Target, a DsrE family protein from Alphaproteobacteria: MHESPSQPLLTIVTSKDPQTQLMALILTNAAMQKGAKPRILLCSAAGDLALKAPPASATAPLAPKGMSPQKLLQNLMANGVAVEVCAIYLPNRSLDKAALLDGIGVAMPDAVAEYILLENQKFLNF

Starting binder, a nanobody (VHH), numbered sequentially along its chain rather than by an antibody scheme: QVQLQESGGGLVQAGGSLRLSCAASGSVSSGDLMGWYRQAPGKQREFVAISLLGLGLYAGSVKGRFTISRDNAKNTVYLQMNSLEPEDTAVYYCNVLSSDDEYWGQGTQVTVSA

Modelled complex:
């Protein structure tokens, strides 16, 4: 069912740095609490947050709250936030989709272009 | 559902060429990724090439020797493999990747003899 337009937000994360990754997700969560409809796009090194077998940095807790980047990502997914990896992530890692956490999709560039072009689309880029 | 049928594999001498084809049946969007992976005996399946909105992306080991092309009207992707080496011996799998689904062909054997 179509609902009234909400504030679409595209959070693009590219950084390998876990503090940067975590802050991107914290701000996305805060925006959602303020009524945004966020989507998360993980590209390059940040795509590793989507792996079933992620690097240690994805799961290591960060001060002050002891949250890890992947844990917060999964919490956002559980709250209905769409999470996708960039289309070239899997090929460049010689991985197939089974390597990704359940529920994480692959962002097809033409589909991403459609929501990039929404009149009121907002962006966070990390 | 999408079903993939590869063809064009076979035995070839080193330095030779082969052209693989993969025809997709079912619902494949022109924006979906179509491409090729390969698996040599005792090795993990590895990326070879994808066609992404008219761009070819290649594994480093095949760049310059292999060319991917795609005919969206026929839902078919091709892999032209030139200057084949024995290290290219593998089962080649066609792959279609959409936002929510991934499809694989049955594979076609390519064998490059010295």

The site combines a hydrophobic patch on the target (A87, I88, P91, M108 and P109), a strand carrying V106, and a polar stretch from S94 to K97. The nanobody covers the patch with L33 of CDR1 and I50, L52, L53 and L57 of CDR2. Its CDR3 meets the strand through L97 and S99, and the polar stretch through E102, with help from framework residues Y37, R45, F47 and W104.

All the structures and binding effects here are computed predictions, not measurements. Each variant is made from the baseline, the best design up to that point, and compared with it.

For D32S with S99A, the model expects binding to hold. Binder position 32 in CDR1 only grazes the target's M108 with either side chain. A99 gives up serine's backbone hydrogen bond to target V106 and sits loosely against that strand. Neither original side chain seems essential, and the starting design remains the baseline.

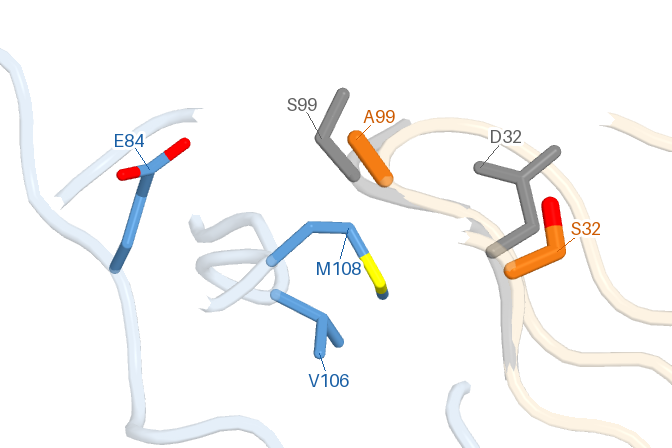
S99A and D32S near target E84, V106 and M108, with old side chains in gray, new ones in orange and target residues in blue. In every panel, a dashed line is a polar contact in that particular model; only those that persist from model to model count as bonds in the text.

The L97K and S99M variant is predicted to be a far weaker binder than the baseline. The binder's L97 packs against target V106 and its S99 bonds to that residue's backbone, but the variant has no reliable pose. A charge in place of a packing leucine is a plausible cause, though methionine may contribute.

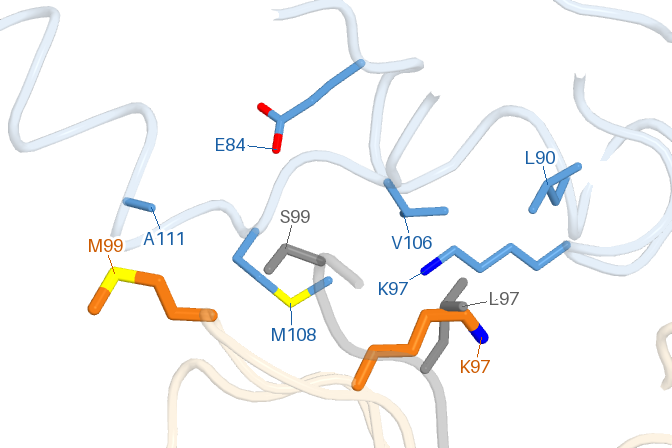
L97K and S99M, with target E84, L90, K97, V106 and M108.

L57W with D100S, set against the baseline, gives a weaker predicted binder. In CDR2, L57 rests on target I88, while D100 in CDR3 only brushes target K97. Tryptophan may be too bulky there, but the model cannot place this variant with confidence, so that is a guess.

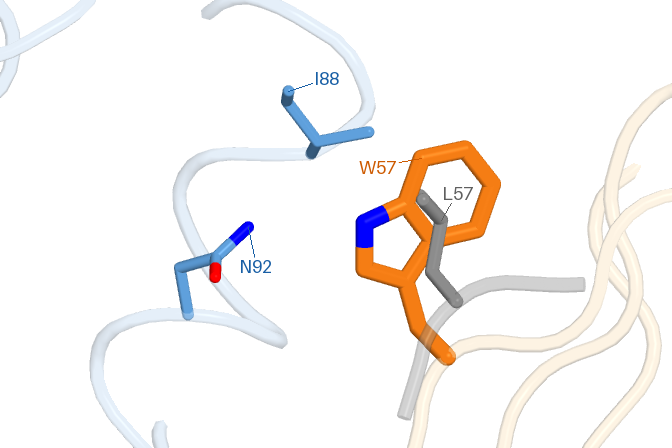
L57W beside target I88 and N92.

With L33D and S99I, the nanobody is expected to engage the target far less strongly than the baseline does. Again there is no dependable pose. The binder's L33 lies against target A87 and M108, nonpolar company that would suit a carboxylate poorly, though the branched isoleucine at 99 could also be responsible.

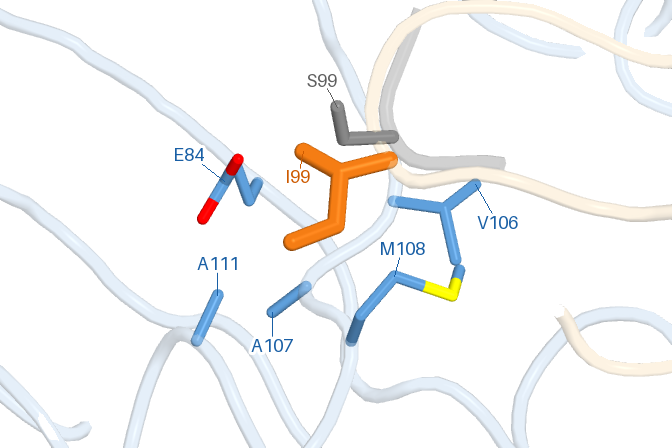
S99I laid onto the earlier design's pose, with target E84, V106 and M108.

For L52I with S99R, the model expects binding to rise sharply. I52 packs on target P109 just as leucine does. R99 keeps the backbone hydrogen bond to target V106 and also reaches target E84, lying against it and forming a salt bridge. That new charge pair is the likelier source of the gain, although the edits are not tested separately. Both go into the new baseline.

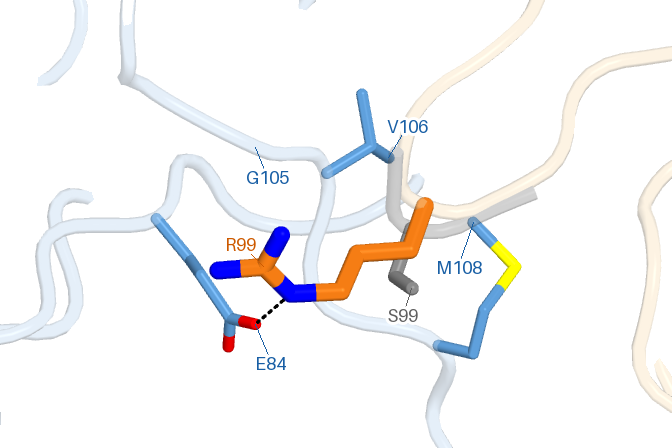
S99R with target E84, G105, V106 and M108.

The L97D and R99D variant is a far weaker binder than the baseline in the prediction, with no convincing pose. In the baseline, the binder's L97 nestles against target L90, K97 and V106, and R99 pairs with E84. The aspartates would put a charge into that packing and an acid opposite an acid, either of which could be costly.

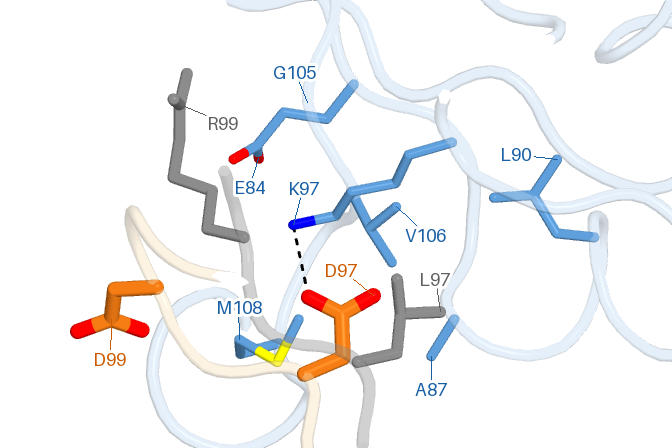
L97D and R99D, with target E84, L90, K97 and V106.

Set against the baseline, R99K with E102Q is computed to bind more weakly. K99 keeps the backbone bond to target V106 but loses the salt bridge and packing with E84, and its charge lies near target R39. Q102 retains glutamate's contacts with target D96 and K97 while removing a like-charge pairing with D96. I therefore suspect the lysine: positive charge alone seems not to replace arginine's reach and broad guanidinium group.

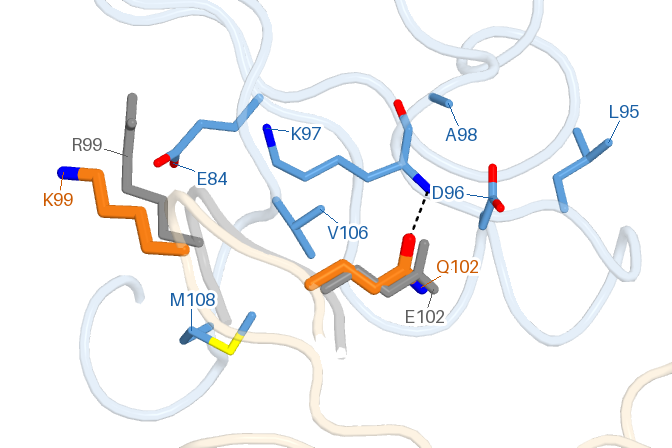
R99K and E102Q, with target E84, D96, K97 and V106.

Carrying I52V and L53F, the nanobody engages the target less strongly than the baseline does, according to the model. In the baseline both of these CDR2 residues pack on target P109, and L53 also meets D110. Now V52 only skims I88 and P109, and F53 packs on D110 alone. The looser hold on the proline may explain the drop.

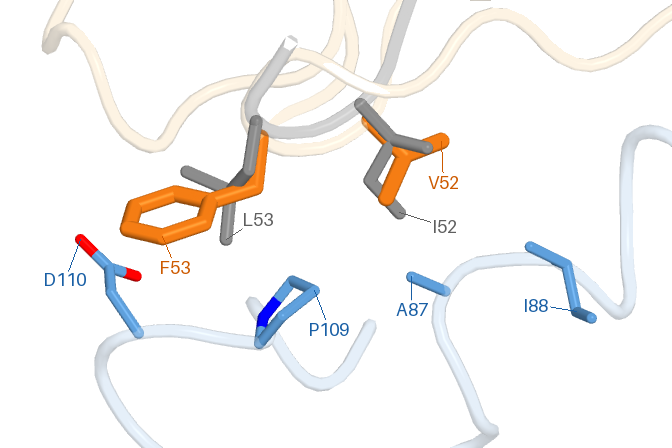
L53F and I52V, with target I88, P109 and D110.

For S98L with R99Y, the model expects binding to fall steeply. The binder's S98 makes only glancing contact with target K97, V106 and M108, and tyrosine cannot reproduce R99's salt bridge to E84. With no trustworthy pose, I cannot tell whether the added bulk matters too.

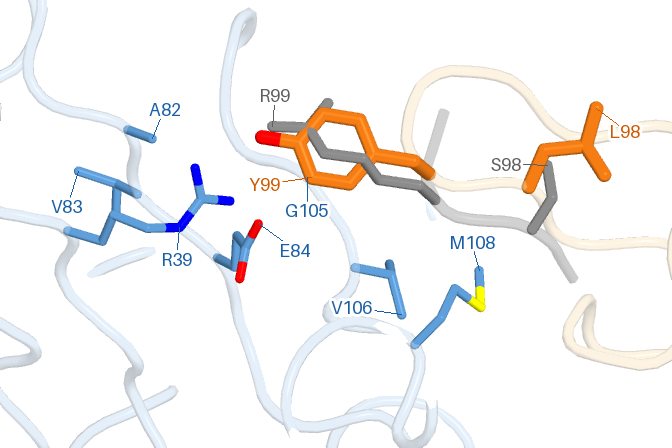
R99Y and S98L, with target R39, E84, V106 and M108.

The R99A and D100E variant is predicted to be a much weaker binder than the baseline. A99 still bonds to the backbone of target V106, and E100 turns a faint contact with target K97 into a backbone hydrogen bond. What disappears is the interaction with E84, which suggests that backbone bonds cannot make up for the arginine side chain.

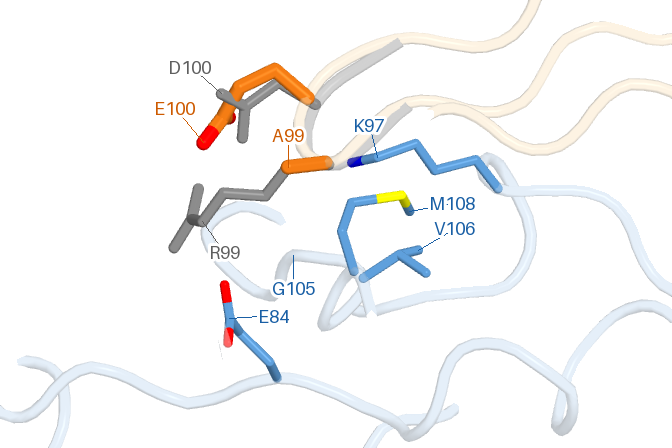
R99A and D100E, with target E84, K97 and V106.

D100Q with E102N, set against the baseline, is a far weaker binder in the calculation, and its pose is uncertain. The binder's D100 hardly reaches target K97, whereas E102 packs on D96 and K97 and bonds to the K97 backbone. Asparagine may be too short for that job, though removing both acids also changes the charge of CDR3.

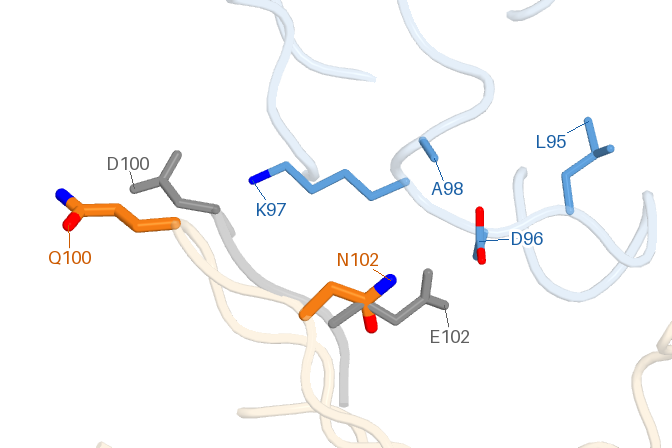
E102N and D100Q, with target L95, D96, K97 and A98.

With L33A and R99S, the nanobody is modelled as engaging the target far less strongly than the baseline does. A33 loses the packing on target A87 and only grazes M108. S99 keeps the V106 backbone bond but lets go of E84, and the binder's I50 slips off target P91. A few contacts form elsewhere, apparently too little to compensate.

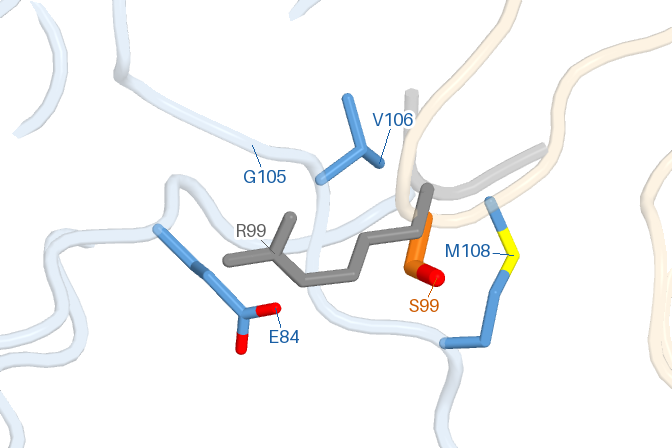
R99S with target E84, G105, V106 and M108.

For L97I with E102Q, the model expects binding to rise. I97 keeps the packing on target V106 but gives up L90 and K97. Q102 preserves glutamate's contacts and replaces the repulsion from target D96 with a hydrogen bond, which an amide can donate and a carboxylate cannot. Framework Y37 also settles against target L95 and D96, bonding to the L95 backbone. Glutamine offers the clearer explanation, which would fit lysine being the problem in the earlier R99K pairing. Both edits join the baseline.

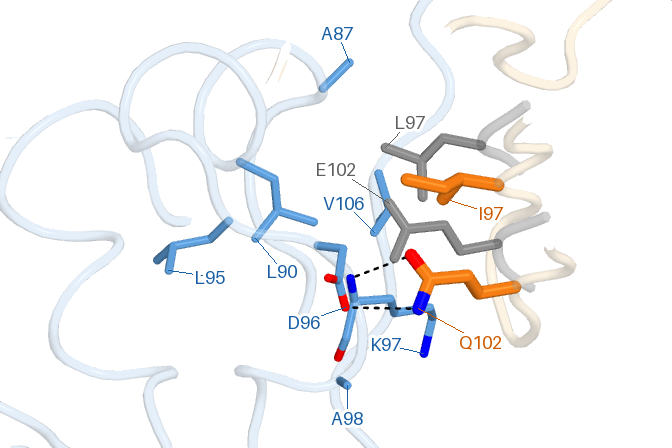
E102Q and L97I, with target L90, L95, D96, K97 and V106.

The D32Y and I50T variant is predicted to be a stronger binder than the baseline. Y32 packs on target M108, which aspartate scarcely reaches, and an aromatic ring is a good partner for methionine. T50 still packs on target P91. The binder's L33 comes off M108 and its L57 off P91, so this is partly an exchange of contacts. The tyrosine may account for the gain, but both edits are carried forward.

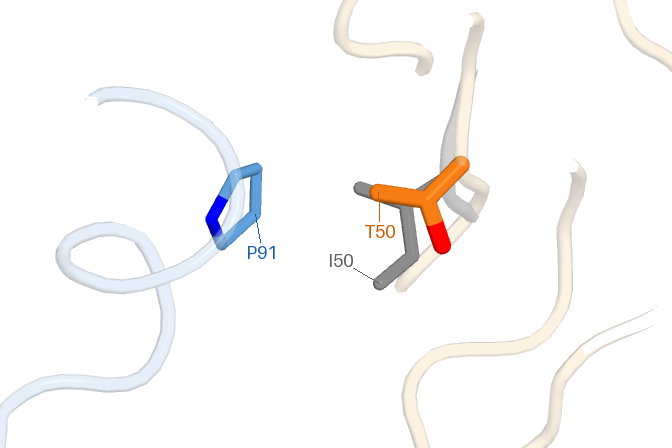
I50T against target P91.

Set against the baseline, S29D with Q102N is expected to bind more weakly. Where the binder's S29 just brushes target D110, D29 brings a like charge close to it. N102 still bonds to target D96 but no longer to the K97 backbone, and binder D100 loses its own backbone bond to K97. Repulsion and the shorter amide could both contribute, despite a salt bridge gained between framework R45 and target D96.

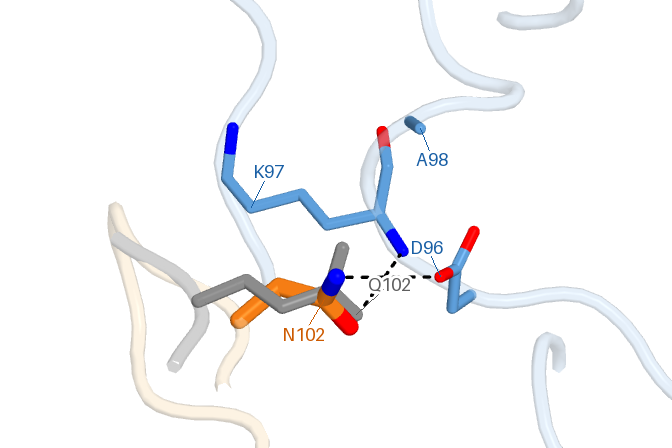
Q102N with target D96, K97 and A98.

With L53N and D101E, the nanobody is predicted to engage the target about as strongly as the baseline does. N53 retains only light contact with target P109 and D110, position 101 stays marginal to target K97, and binder D100 loses its bond to K97. The contacts do not explain why these losses cost so little. The baseline is unchanged.

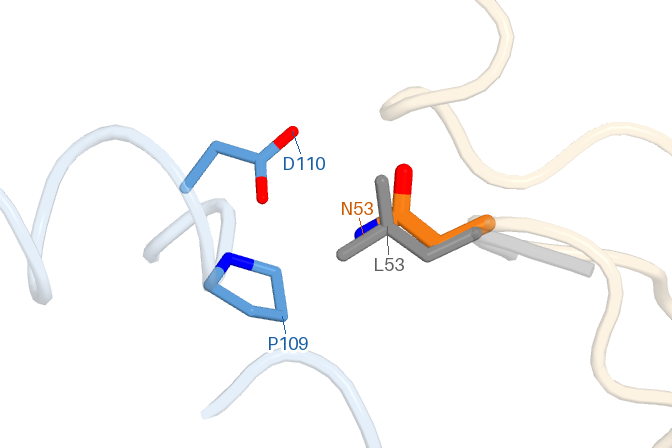
L53N beside target P109 and D110.

For L53P with R99P, the model expects a large fall in binding. P53 makes no consistent contact, the binder's I52 leaves target P109, and its Y32 leaves M108. P99 keeps a backbone bond to target V106 and packs on M108, but the E84 salt bridge is gone. Losing arginine probably matters again, and the prolines may also distort their loops.

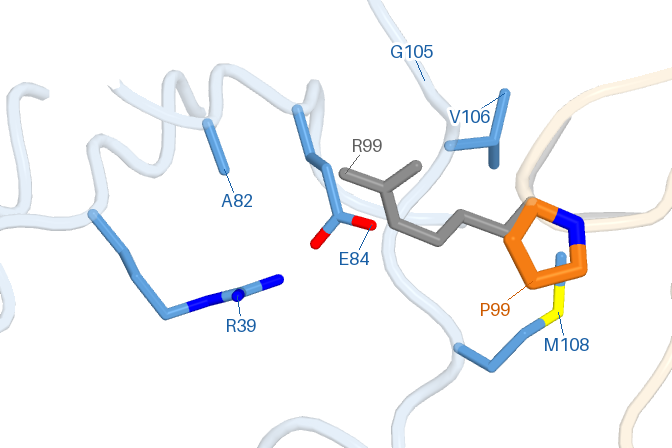
R99P with target R39, E84, V106 and M108.

The I52V and S98T variant is about level with the baseline in predicted binding. V52 packs on target P109 as isoleucine does, T98 stays as peripheral as serine, and binder L33 picks up target A87 and P91. Valine's acceptability here points toward L53F, or the combination, as the earlier difficulty, although the background has changed. Neither edit is kept.

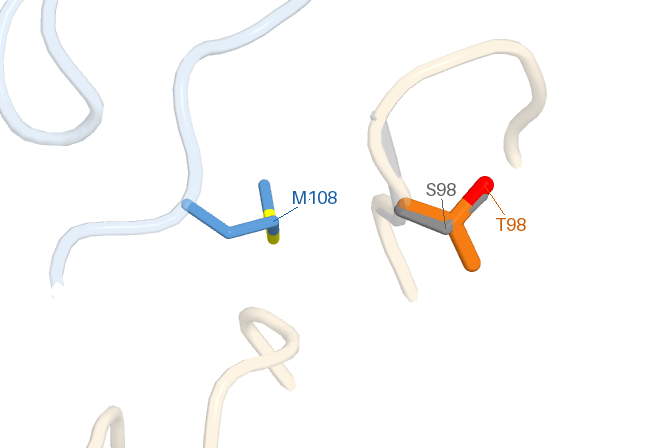
S98T beside target M108.

The best design overall carries D32Y, I50T, L52I, L97I, S99R and E102Q. It has a confidently modelled interface and is predicted to bind far more strongly than the start.

Final sequence: QVQLQESGGGLVQAGGSLRLSCAASGSVSSGYLMGWYRQAPGKQREFVATSILGLGLYAGSVKGRFTISRDNAKNTVYLQMNSLEPEDTAVYYCNVISRDDQYWGQGTQVTVSA

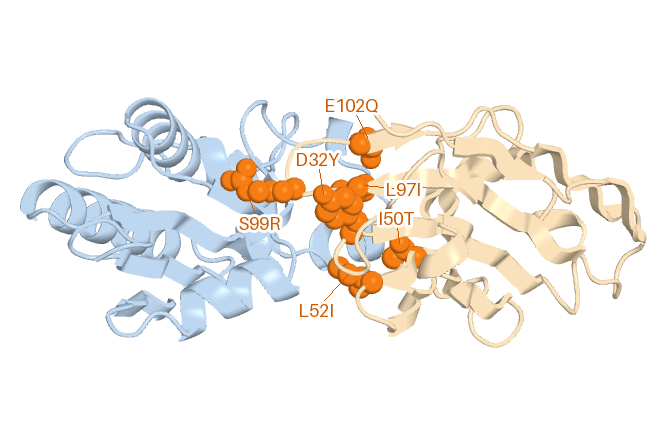
The whole final complex, with the target in pale blue, the binder in pale orange and the side chains that differ from the start as orange spheres.

Above all, the predictions favor arginine at binder position 99, where it forms a salt bridge with target E84 while its backbone bonds to V106. Every variant that replaces it is predicted to bind more weakly, even with lysine, though each carries another edit. At 102 they favor glutamine, which is uncharged beside target D96 and long enough to bond to the K97 backbone. Framework Y37, F47 and W104 support this side of the interface, across target P91 and S94 to D96.

Around the hydrophobic patch and strand, the predictions favor moderately sized nonpolar side chains at binder positions 33, 52, 57 and 97, with tyrosine at 32 against target M108 and threonine acceptable at 50 against P91. Positions 53, 98 and 101 tolerate some changes. The things to avoid, on the evidence of paired edits, are charges at 33 or 97, an acid at 29 facing target D110, asparagine at 102, aromatic bulk at 53 or 57, and proline at 53 or 99.